Biochemist: We have two sequences to start from, the target's and the binder's.
Target, a SigE family RNA polymerase sigma factor from Micromonospora sonneratiae: MADEQYPGLREFIAARGQALSRAAYLLTGDHGLAEDLVQSAMMRVLRHWKKMGDTGPEAYVRRIIYHLYLSRRRRRRVPELLTARVPELATTDPYLASTLRISLDRALTALSPRQRAVLVLRYYEDLTEADAAAVLNCSVGAVKRYAHEGLARLRQVAPHLVDFAPVVEKVGR
Starting binder, a 66-residue minibinder: MRMEELIARLKKIFEKYGLSEEEYESIKSFLQSIAAEDEYGEANAKFLISILEALLEEKEEEEEEQ

Co-folded model of the target and the binder:
């Protein structure tokens, strides 16, 4: 019954469901919120499943996930949570992993929702700037700007993510 | 993405930018640790490596423009 109404749905979920859940987790930083986003997006895609045919249900689900994420962040006044301060790294210490985890979590929280969305689309999902722009319904120029600003913000709030990268001119001559 | 591929990408960063062996081993251990924590760990590890590559590429472009 569901297979006749939703041809290819089970195959799509089996092939792409985990990847979409992982992207939703990187957006929200929360297992439960990520599940809620994916469930909400899937409920919306079912209403249009037959119209999509073979034409990219993943792109449509992705668009819904990102727009729901952005919409929910716009409705809530979340104080800009921030601190440029991160715990000092100990390079051979067993606590290094939890220190870097805390730094990553804080860094991602410091991004605006659009900066975080663009970084996940570009650097986790490996979408082109044009494809990310289509997902977010914005210009390619806006994608470039959000990515640049997002990376600059990460440098500010989590310098430990880049402290191990030496200056190129010293190595390259 | 497989953890072996992420480690190979980290090794290329190490070789290109001259990181110390201690720095490389520390970051490799960190990536392996987060990748093993839960079902999202590999996604976190991939994202971190991709962000690091992007930061280093942006720095190279700025230096070439000057």
């Amino acid at each position: 019954m569901a297979d006749e109404q939703y041809p290819g749905l089970r195959e799509f979920i089996a092939a792409r469901g985990q990847a979409l859940s992982r992207a939703a987790y990187l957006l929200t930083g929360d297992h439960g919120l990520a599940e809620d986003l994916v469930q909400s997006a899937m409920m919306r895609v079912l209403r249009h499943w037959k119209k999509m045919g073979d034409t990219g249900p993943e792109a449509y689900v992705r668009r819904i996930i990102y727009h729901l994420y952005l919409s929910r962040r716009r409705r809530r006044r979340v104080p800009e949570l921030l601190t440029a301060r991160v715990p000092e790294l100990a390079t051979t210490d067993p606590y290094l992993a939890s220190t870097l985890r805390i730094s990553l979590d804080r860094a991602l929280t410091a991004l605006s929702p659009r900066q975080r969305a663009v970084l996940v689309l570009r650097y986790y999902e490996d979408l082109t700037e044009a494809d990310a722009a289509a997902v977010l319904n914005c210009s390619v120029g806006a994608v470039k700007r959000y990515a640049h600003e997002g990376l600059a913000r990460l440098r500010q709030v989590a310098p430990h993510l880049v402290d191990f990268a030496p200056v190129v001119e010293k190595v390259g001559r | 993405m497989r953890m072996e591929e992420l480690i190979a990408r980290l090794k290329k960063i190490f070789e290109k930018y001259g990181l110390s062996e201690e720095e490389y081993e520390s970051i490799k251990s960190f990536l392996q640790s987060i990748a093993a924590e839960d079902e999202y760990g590999e996604a976190n590890a991939k994202f971190l490596i991709s962000i690091l590559e992007a930061l280093l590429e942006e720095k190279e472009e700025e230096e070439e423009e000057q």
Where does the binder sit?

Structural biologist: On a mostly greasy groove between target helices, closed off by a loop around F164. In the starting model, binder F47 is buried among target L26, L108, L119, V120, Y123 and Y124, while binder L19, I27 and L52 lie against F164. Charge frames the groove: binder K46 pairs with target D126, E37 with R101, and E58 with R155. All of this, structures and outcomes alike, is computed rather than measured, so real binding could turn out differently.

Biochemist: Start with L19N. L19 sits in a binder loop, against target F164 and P166. What does a polar side chain do there?

Structural biologist: The replacement is predicted to be tolerated, with no real gain or loss, so the starting design remains the incumbent. N19 has no lasting target contact, but binder F14 now reaches F164, which may make up for the lost packing.

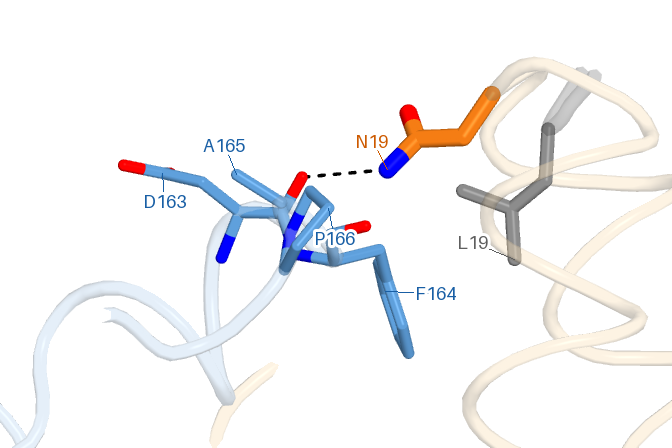
Close-up of L19N, with the old side chain gray, the new one orange and target residues D163, F164, A165 and P166 blue. These views use one predicted model apiece and draw its polar contacts as dashes; the text counts only contacts that most of the models share.

Biochemist: Next, N44K, on binder helix 3. N44 only grazes target Y25 and L26. Does a longer, charged side chain help?

Structural biologist: It is predicted to be advantageous, and this mutant becomes the incumbent. K44 lies along Y25, and binder Y40 gains an H-bond to target H31. The likely reason is reach: lysine's long chain can cover an aromatic ring that asparagine hardly meets.

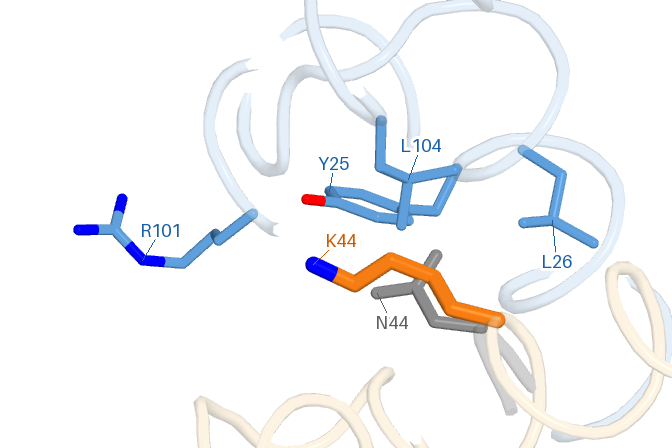
Close-up of N44K, with target residues Y25, R101, L26 and L104.

Biochemist: Back to the loop with L19E. In the incumbent, L19 touches target F164 and V168. Can a negative charge live there?

Structural biologist: The model expects it to be tolerated, and the incumbent stays. E19 keeps V168 but gives up F164, and a few neighbouring contacts thin out, while binder L52 picks up V162. As with N19, the loop probably sits near enough to solvent to accept a polar group.

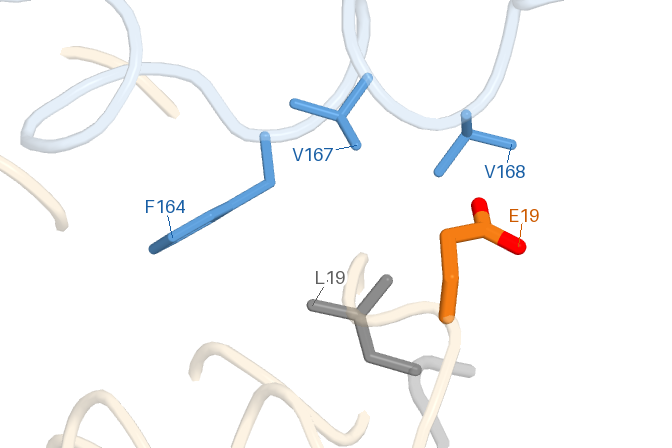
Close-up of L19E, with target residues F164, V167 and V168.

Biochemist: E63F is near the end of helix 3, where E63 sits close to target E169, like charge facing like. Does swapping the charge for an aromatic ring pay?

Structural biologist: No change worth the name: it is predicted to be tolerated, and the incumbent holds. F63 packs against V168, but binder Y17 lets go of V168 and L56 of A165, so the gain and losses may cancel.

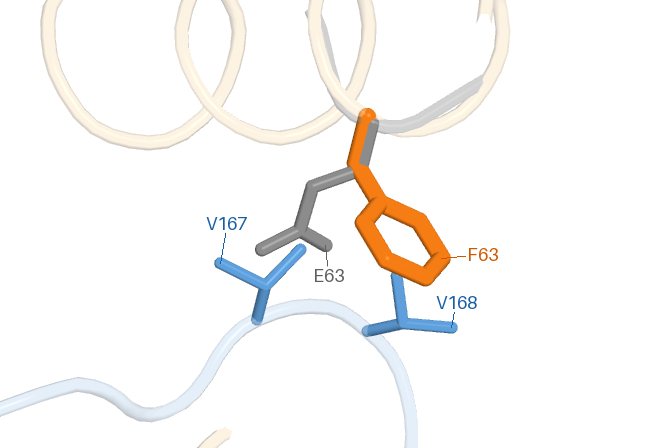
Close-up of E63F, with the old binder laid onto the new pose and target residues V167 and V168 drawn.

Biochemist: Now two replacements together, S50N + L52I, both on helix 3. S50's side chain H-bonds to the backbone of target Y123 and rests on that residue; L52 packs on F164. What happens?

Structural biologist: The pair is predicted to be advantageous and is carried forward as the incumbent. N50 keeps the H-bond and the Y123 contact, and I52 stays on F164. The contacts hardly explain the gain, and since the two came together, neither can claim it.

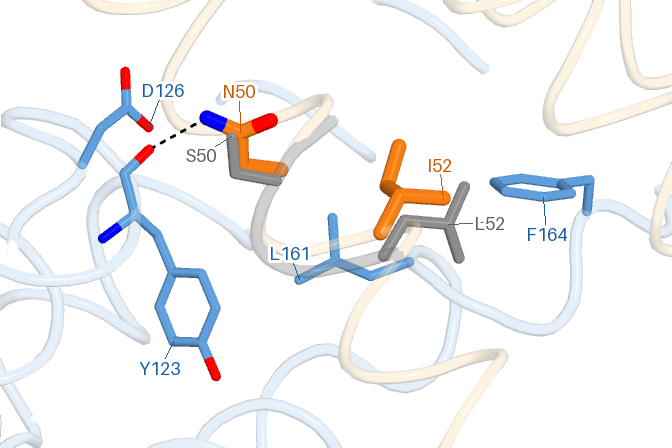
Close-up of S50N + L52I, with target residues Y123, D126, L161 and F164.

Biochemist: I27M, on helix 2, trades a branched side chain for a flexible one. I27 packs on F164. Does the shape matter?

Structural biologist: Apparently not much. It is predicted to be tolerated, leaving the incumbent in place. M27 still covers F164, and binder L48 gains L161. Both side chains are greasy and of similar size, which probably suits F164 either way.

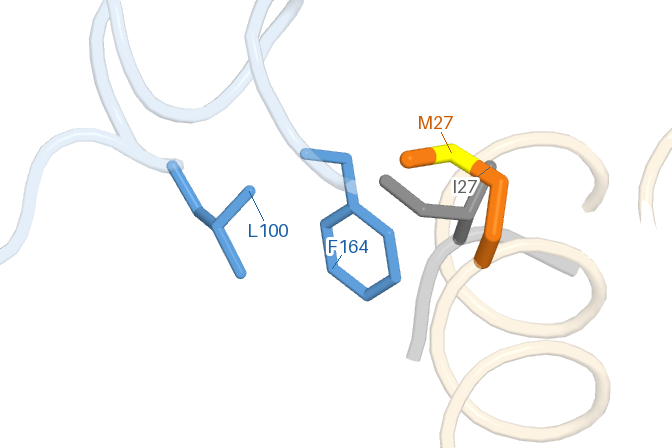
Close-up of I27M, with target residues L100 and F164.

Biochemist: F30L is also on helix 2. F30 lies over target A97, L100 and R101. Is the ring needed?

Structural biologist: The smaller side chain is predicted to be tolerated, and the incumbent is unchanged. L30 loses all three contacts, while binder K44 gains L104. That suggests F30's packing adds little to the predicted binding.

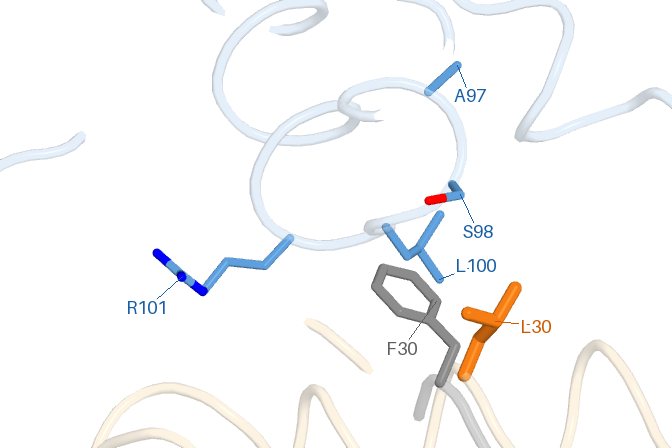
Close-up of F30L, with target residues A97, S98, L100 and R101.

Biochemist: Then F47Y, in the middle of the groove. F47 is surrounded by L26, L108, L119, V120, Y123 and Y124. Can the pocket take a hydroxyl?

Structural biologist: Yes, as modelled: the replacement is tolerated, though no better, so the incumbent stands. Y47 keeps every neighbour but L108. The ring is retained, which probably preserves most of the packing.

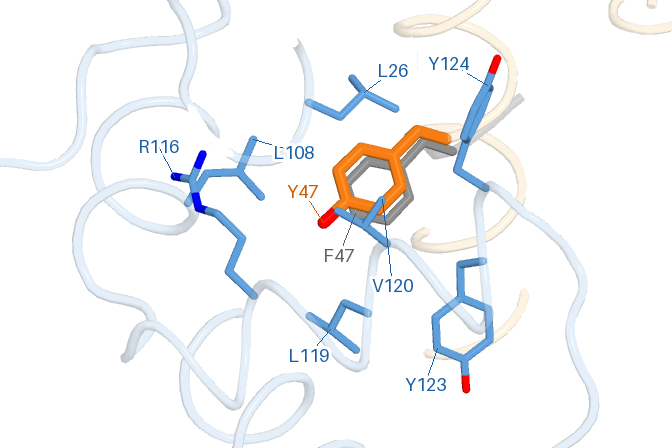
Close-up of F47Y, with target residues L26, L108, R116, L119, V120, Y123 and Y124.

Biochemist: F14L brings in helix 1. F14 packs on target F164, ring near ring. Would leucine do the same work?

Structural biologist: It is predicted to be damaging, and the incumbent is kept. L14 still touches F164, but the whole binder shifts in its pose. Leucine is smaller and lacks the aromatic face, so it may hold F164 less well.

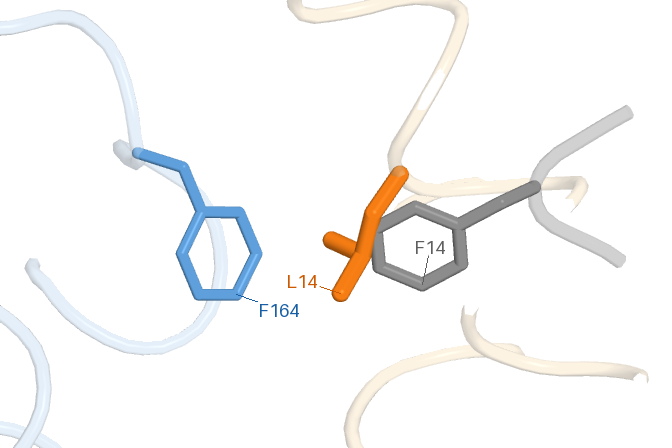
Close-up of F14L, with target residue F164.

Biochemist: L56Y is on helix 3, where L56 has no lasting target contact in the incumbent. Could a tyrosine find one?

Structural biologist: It does find one, yet the mutant is predicted to be damaging and is set aside. Y56 packs on F164, so the target contacts don't explain the loss. Perhaps the bulkier, more polar side chain fits badly within the binder itself.

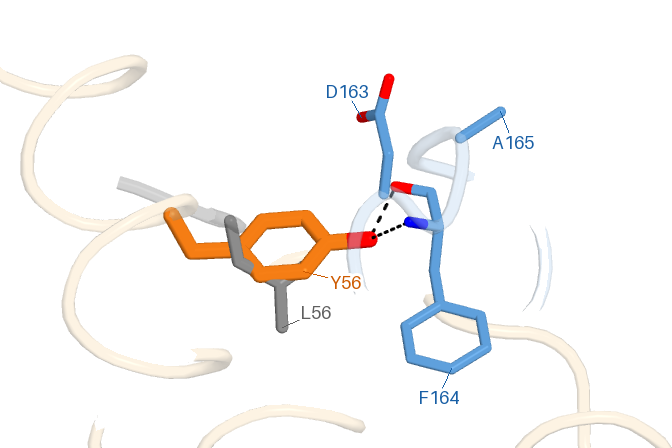
Close-up of L56Y, with target residues D163, F164 and A165.

Biochemist: What about going smaller at the same place, with L56V? The old leucine, again, touches nothing steadily on the target.

Structural biologist: Also damaging, by prediction, so the incumbent survives. V56 makes no lasting target contact either. Leucine's particular size may matter to the binder's own packing, though the interface can't show that.

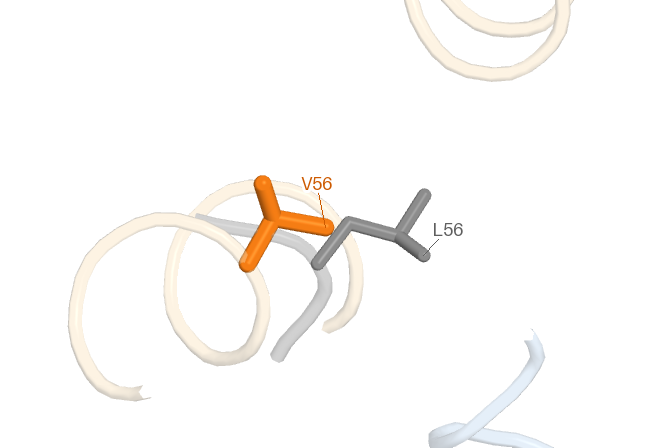
Close-up of L56V, with no target residue close enough to be drawn.

Biochemist: And L56G, which removes the side chain altogether from that same contact-free position?

Structural biologist: This one is predicted to be severely damaging, and the incumbent remains. G56 touches no target residue, and binder L48's new contact with L161 doesn't rescue it. Glycine leaves a gap and loosens helices, which fits a fault inside the binder.

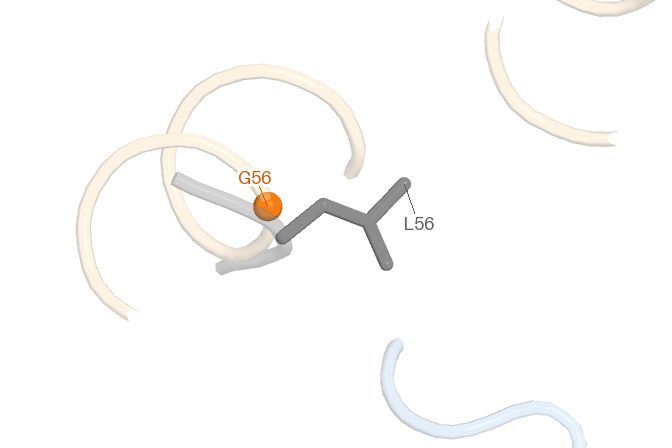
Close-up of L56G, with no target residue close enough to be drawn.

Biochemist: One step back along helix 3 is L55V. L55 packs on target L151, R155 and V162. Does trimming it cost contacts?

Structural biologist: It costs one, V162, and yet the replacement is predicted to be advantageous; this mutant is the new incumbent. V55 keeps L151 and R155, binder I51 takes over V162, L48 reaches L161 and L19 reaches A165. A slimmer side chain may let its neighbours settle closer.

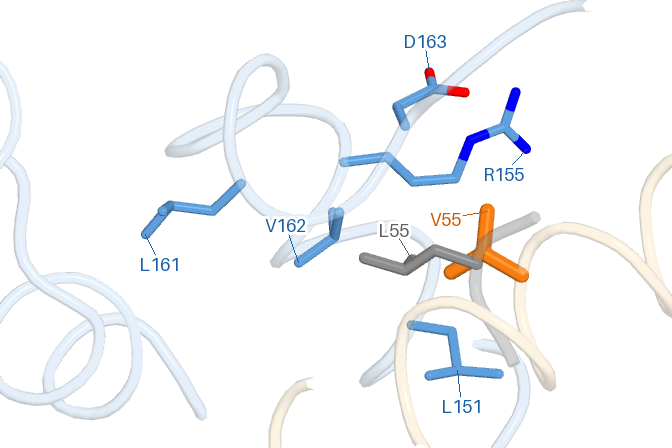
Close-up of L55V, with target residues L151, R155, L161, V162 and D163.

Biochemist: S26V, on helix 2, puts a greasy side chain where S26 currently has no steady target contact. Any benefit?

Structural biologist: None to speak of. It is predicted to be tolerated, and the incumbent stays. V26 only brushes L96 and L100, probably too lightly to count.

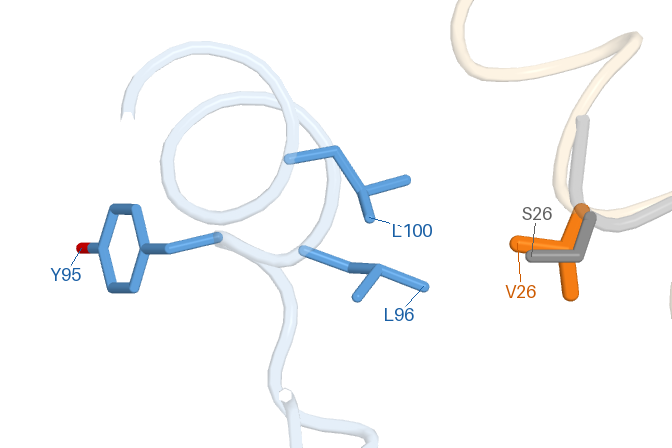
Close-up of S26V, with target residues Y95, L96 and L100.

Biochemist: Another double, L19Y + K44P. L19 packs on F164, A165 and P166; K44 packs on Y25 and L104 and forms a salt bridge with D105. How does the pair fare?

Structural biologist: Badly: the combination is predicted to be severely damaging, and the incumbent is retained. Y19 keeps all three contacts and its side chain adds an H-bond to the backbone of F164. P44 touches only L26, and the salt bridge is gone. Proline tends to break helices, so it is the likelier culprit, but the two were not tested apart.

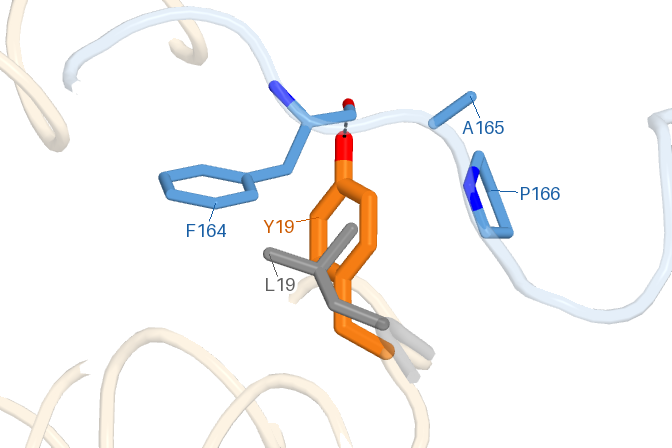
Close-up of L19Y from the double mutant L19Y + K44P, with target residues F164, A165 and P166.

Biochemist: S33M is on helix 2, and S33 makes no steady target contact. Does a long greasy side chain earn its place?

Structural biologist: It reaches A97, but is merely predicted to be tolerated, so the incumbent doesn't change. One contact with a small alanine probably adds little.

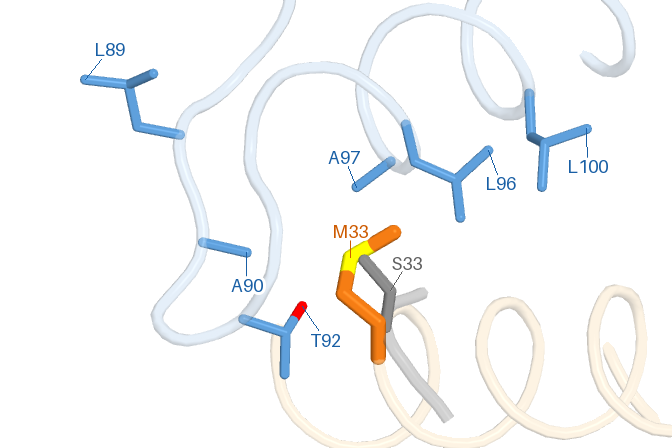
Close-up of S33M, with target residues L89, A90, T92, L96, A97 and L100.

Biochemist: K46E reverses a charge. K46 packs on Y124, H-bonds through its side chain to Y124's backbone and pairs with D126. Surely that matters?

Structural biologist: Less than one might expect: the model has it tolerated, and the incumbent stays put. E46 still packs on Y124 but loses the H-bond and the salt bridge. The D126 pairing may be too exposed to carry much weight.

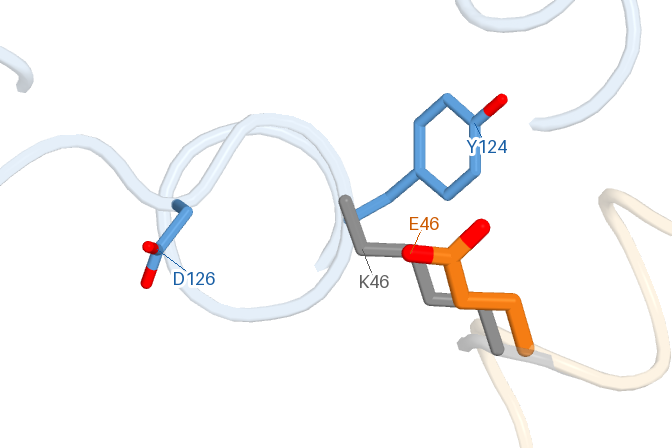
Close-up of K46E, with target residues Y124 and D126.

Biochemist: F47L returns to the groove, this time removing the ring that touches L26, L108, L119, V120, Y123 and Y124. Is an aromatic required?

Structural biologist: Seemingly not, since it is predicted to be tolerated, with the incumbent unmoved. L47 keeps L26, L108 and Y123, while binder A43 gains L26 and I51 gains L151. A greasy side chain of fair size is probably enough.

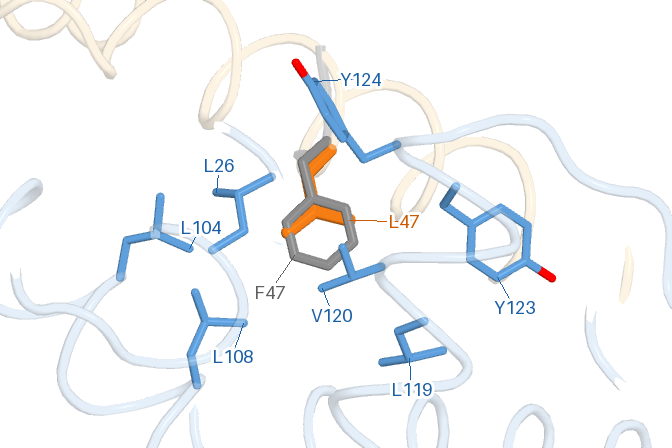
Close-up of F47L, with target residues L26, L104, L108, L119, V120, Y123 and Y124.

Biochemist: A54Q, on helix 3, swaps a small side chain for a longer polar one. A54 packs on Y123 and L151. Is there room?

Structural biologist: There is, in the model: the replacement is tolerated, and the incumbent keeps its place. Q54 holds both contacts, and binder I51 gains L151 as E58 loses it, a trade that may explain the even result.

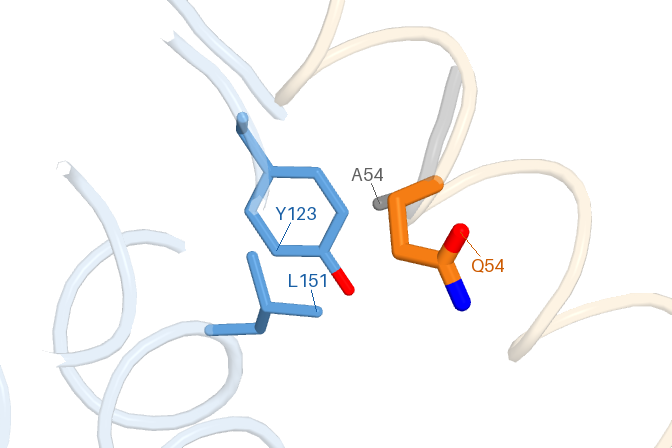
Close-up of A54Q, with target residues Y123 and L151.

Biochemist: So which design finishes on top, and how far has it come?

Structural biologist: The one carrying N44K, S50N, L52I and L55V, predicted to be far better than the start, with a confidently modelled interface.
Final binder: MRMEELIARLKKIFEKYGLSEEEYESIKSFLQSIAAEDEYGEAKAKFLINIIEAVLEEKEEEEEEQ

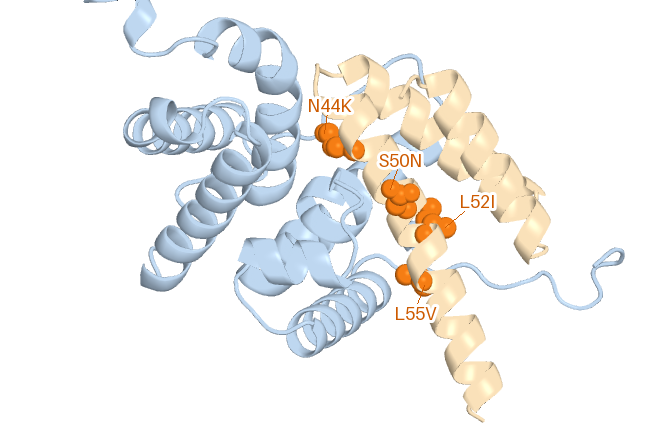
The whole final complex, with the target pale blue, the binder pale orange and the side chains that differ from the start as orange spheres.

Biochemist: What, then, does this target want from a binder?

Structural biologist: The predictions favor greasy side chains along the groove and against F164. Position 47 needs a sizeable one, and F, Y and L all serve. Position 14 favors F over L, and 27 accepts I or M. At 44, lysine suits Y25, L104 and D105; proline there is best avoided, though its one trial also changed L19. At 55, V is preferred to L. N50 and I52 are favored as a pair, their separate shares unknown. L56 should stay: Y, V and especially G are predicted to hurt, for reasons the interface doesn't reveal.

Biochemist: And where is there freedom?

Structural biologist: Position 19 accepts N or E, and single replacements at 26, 30, 33, 46, 54 and 63 change little. The broader caution is that an added contact is no guarantee: Y56 gains F164 and is still predicted to be worse.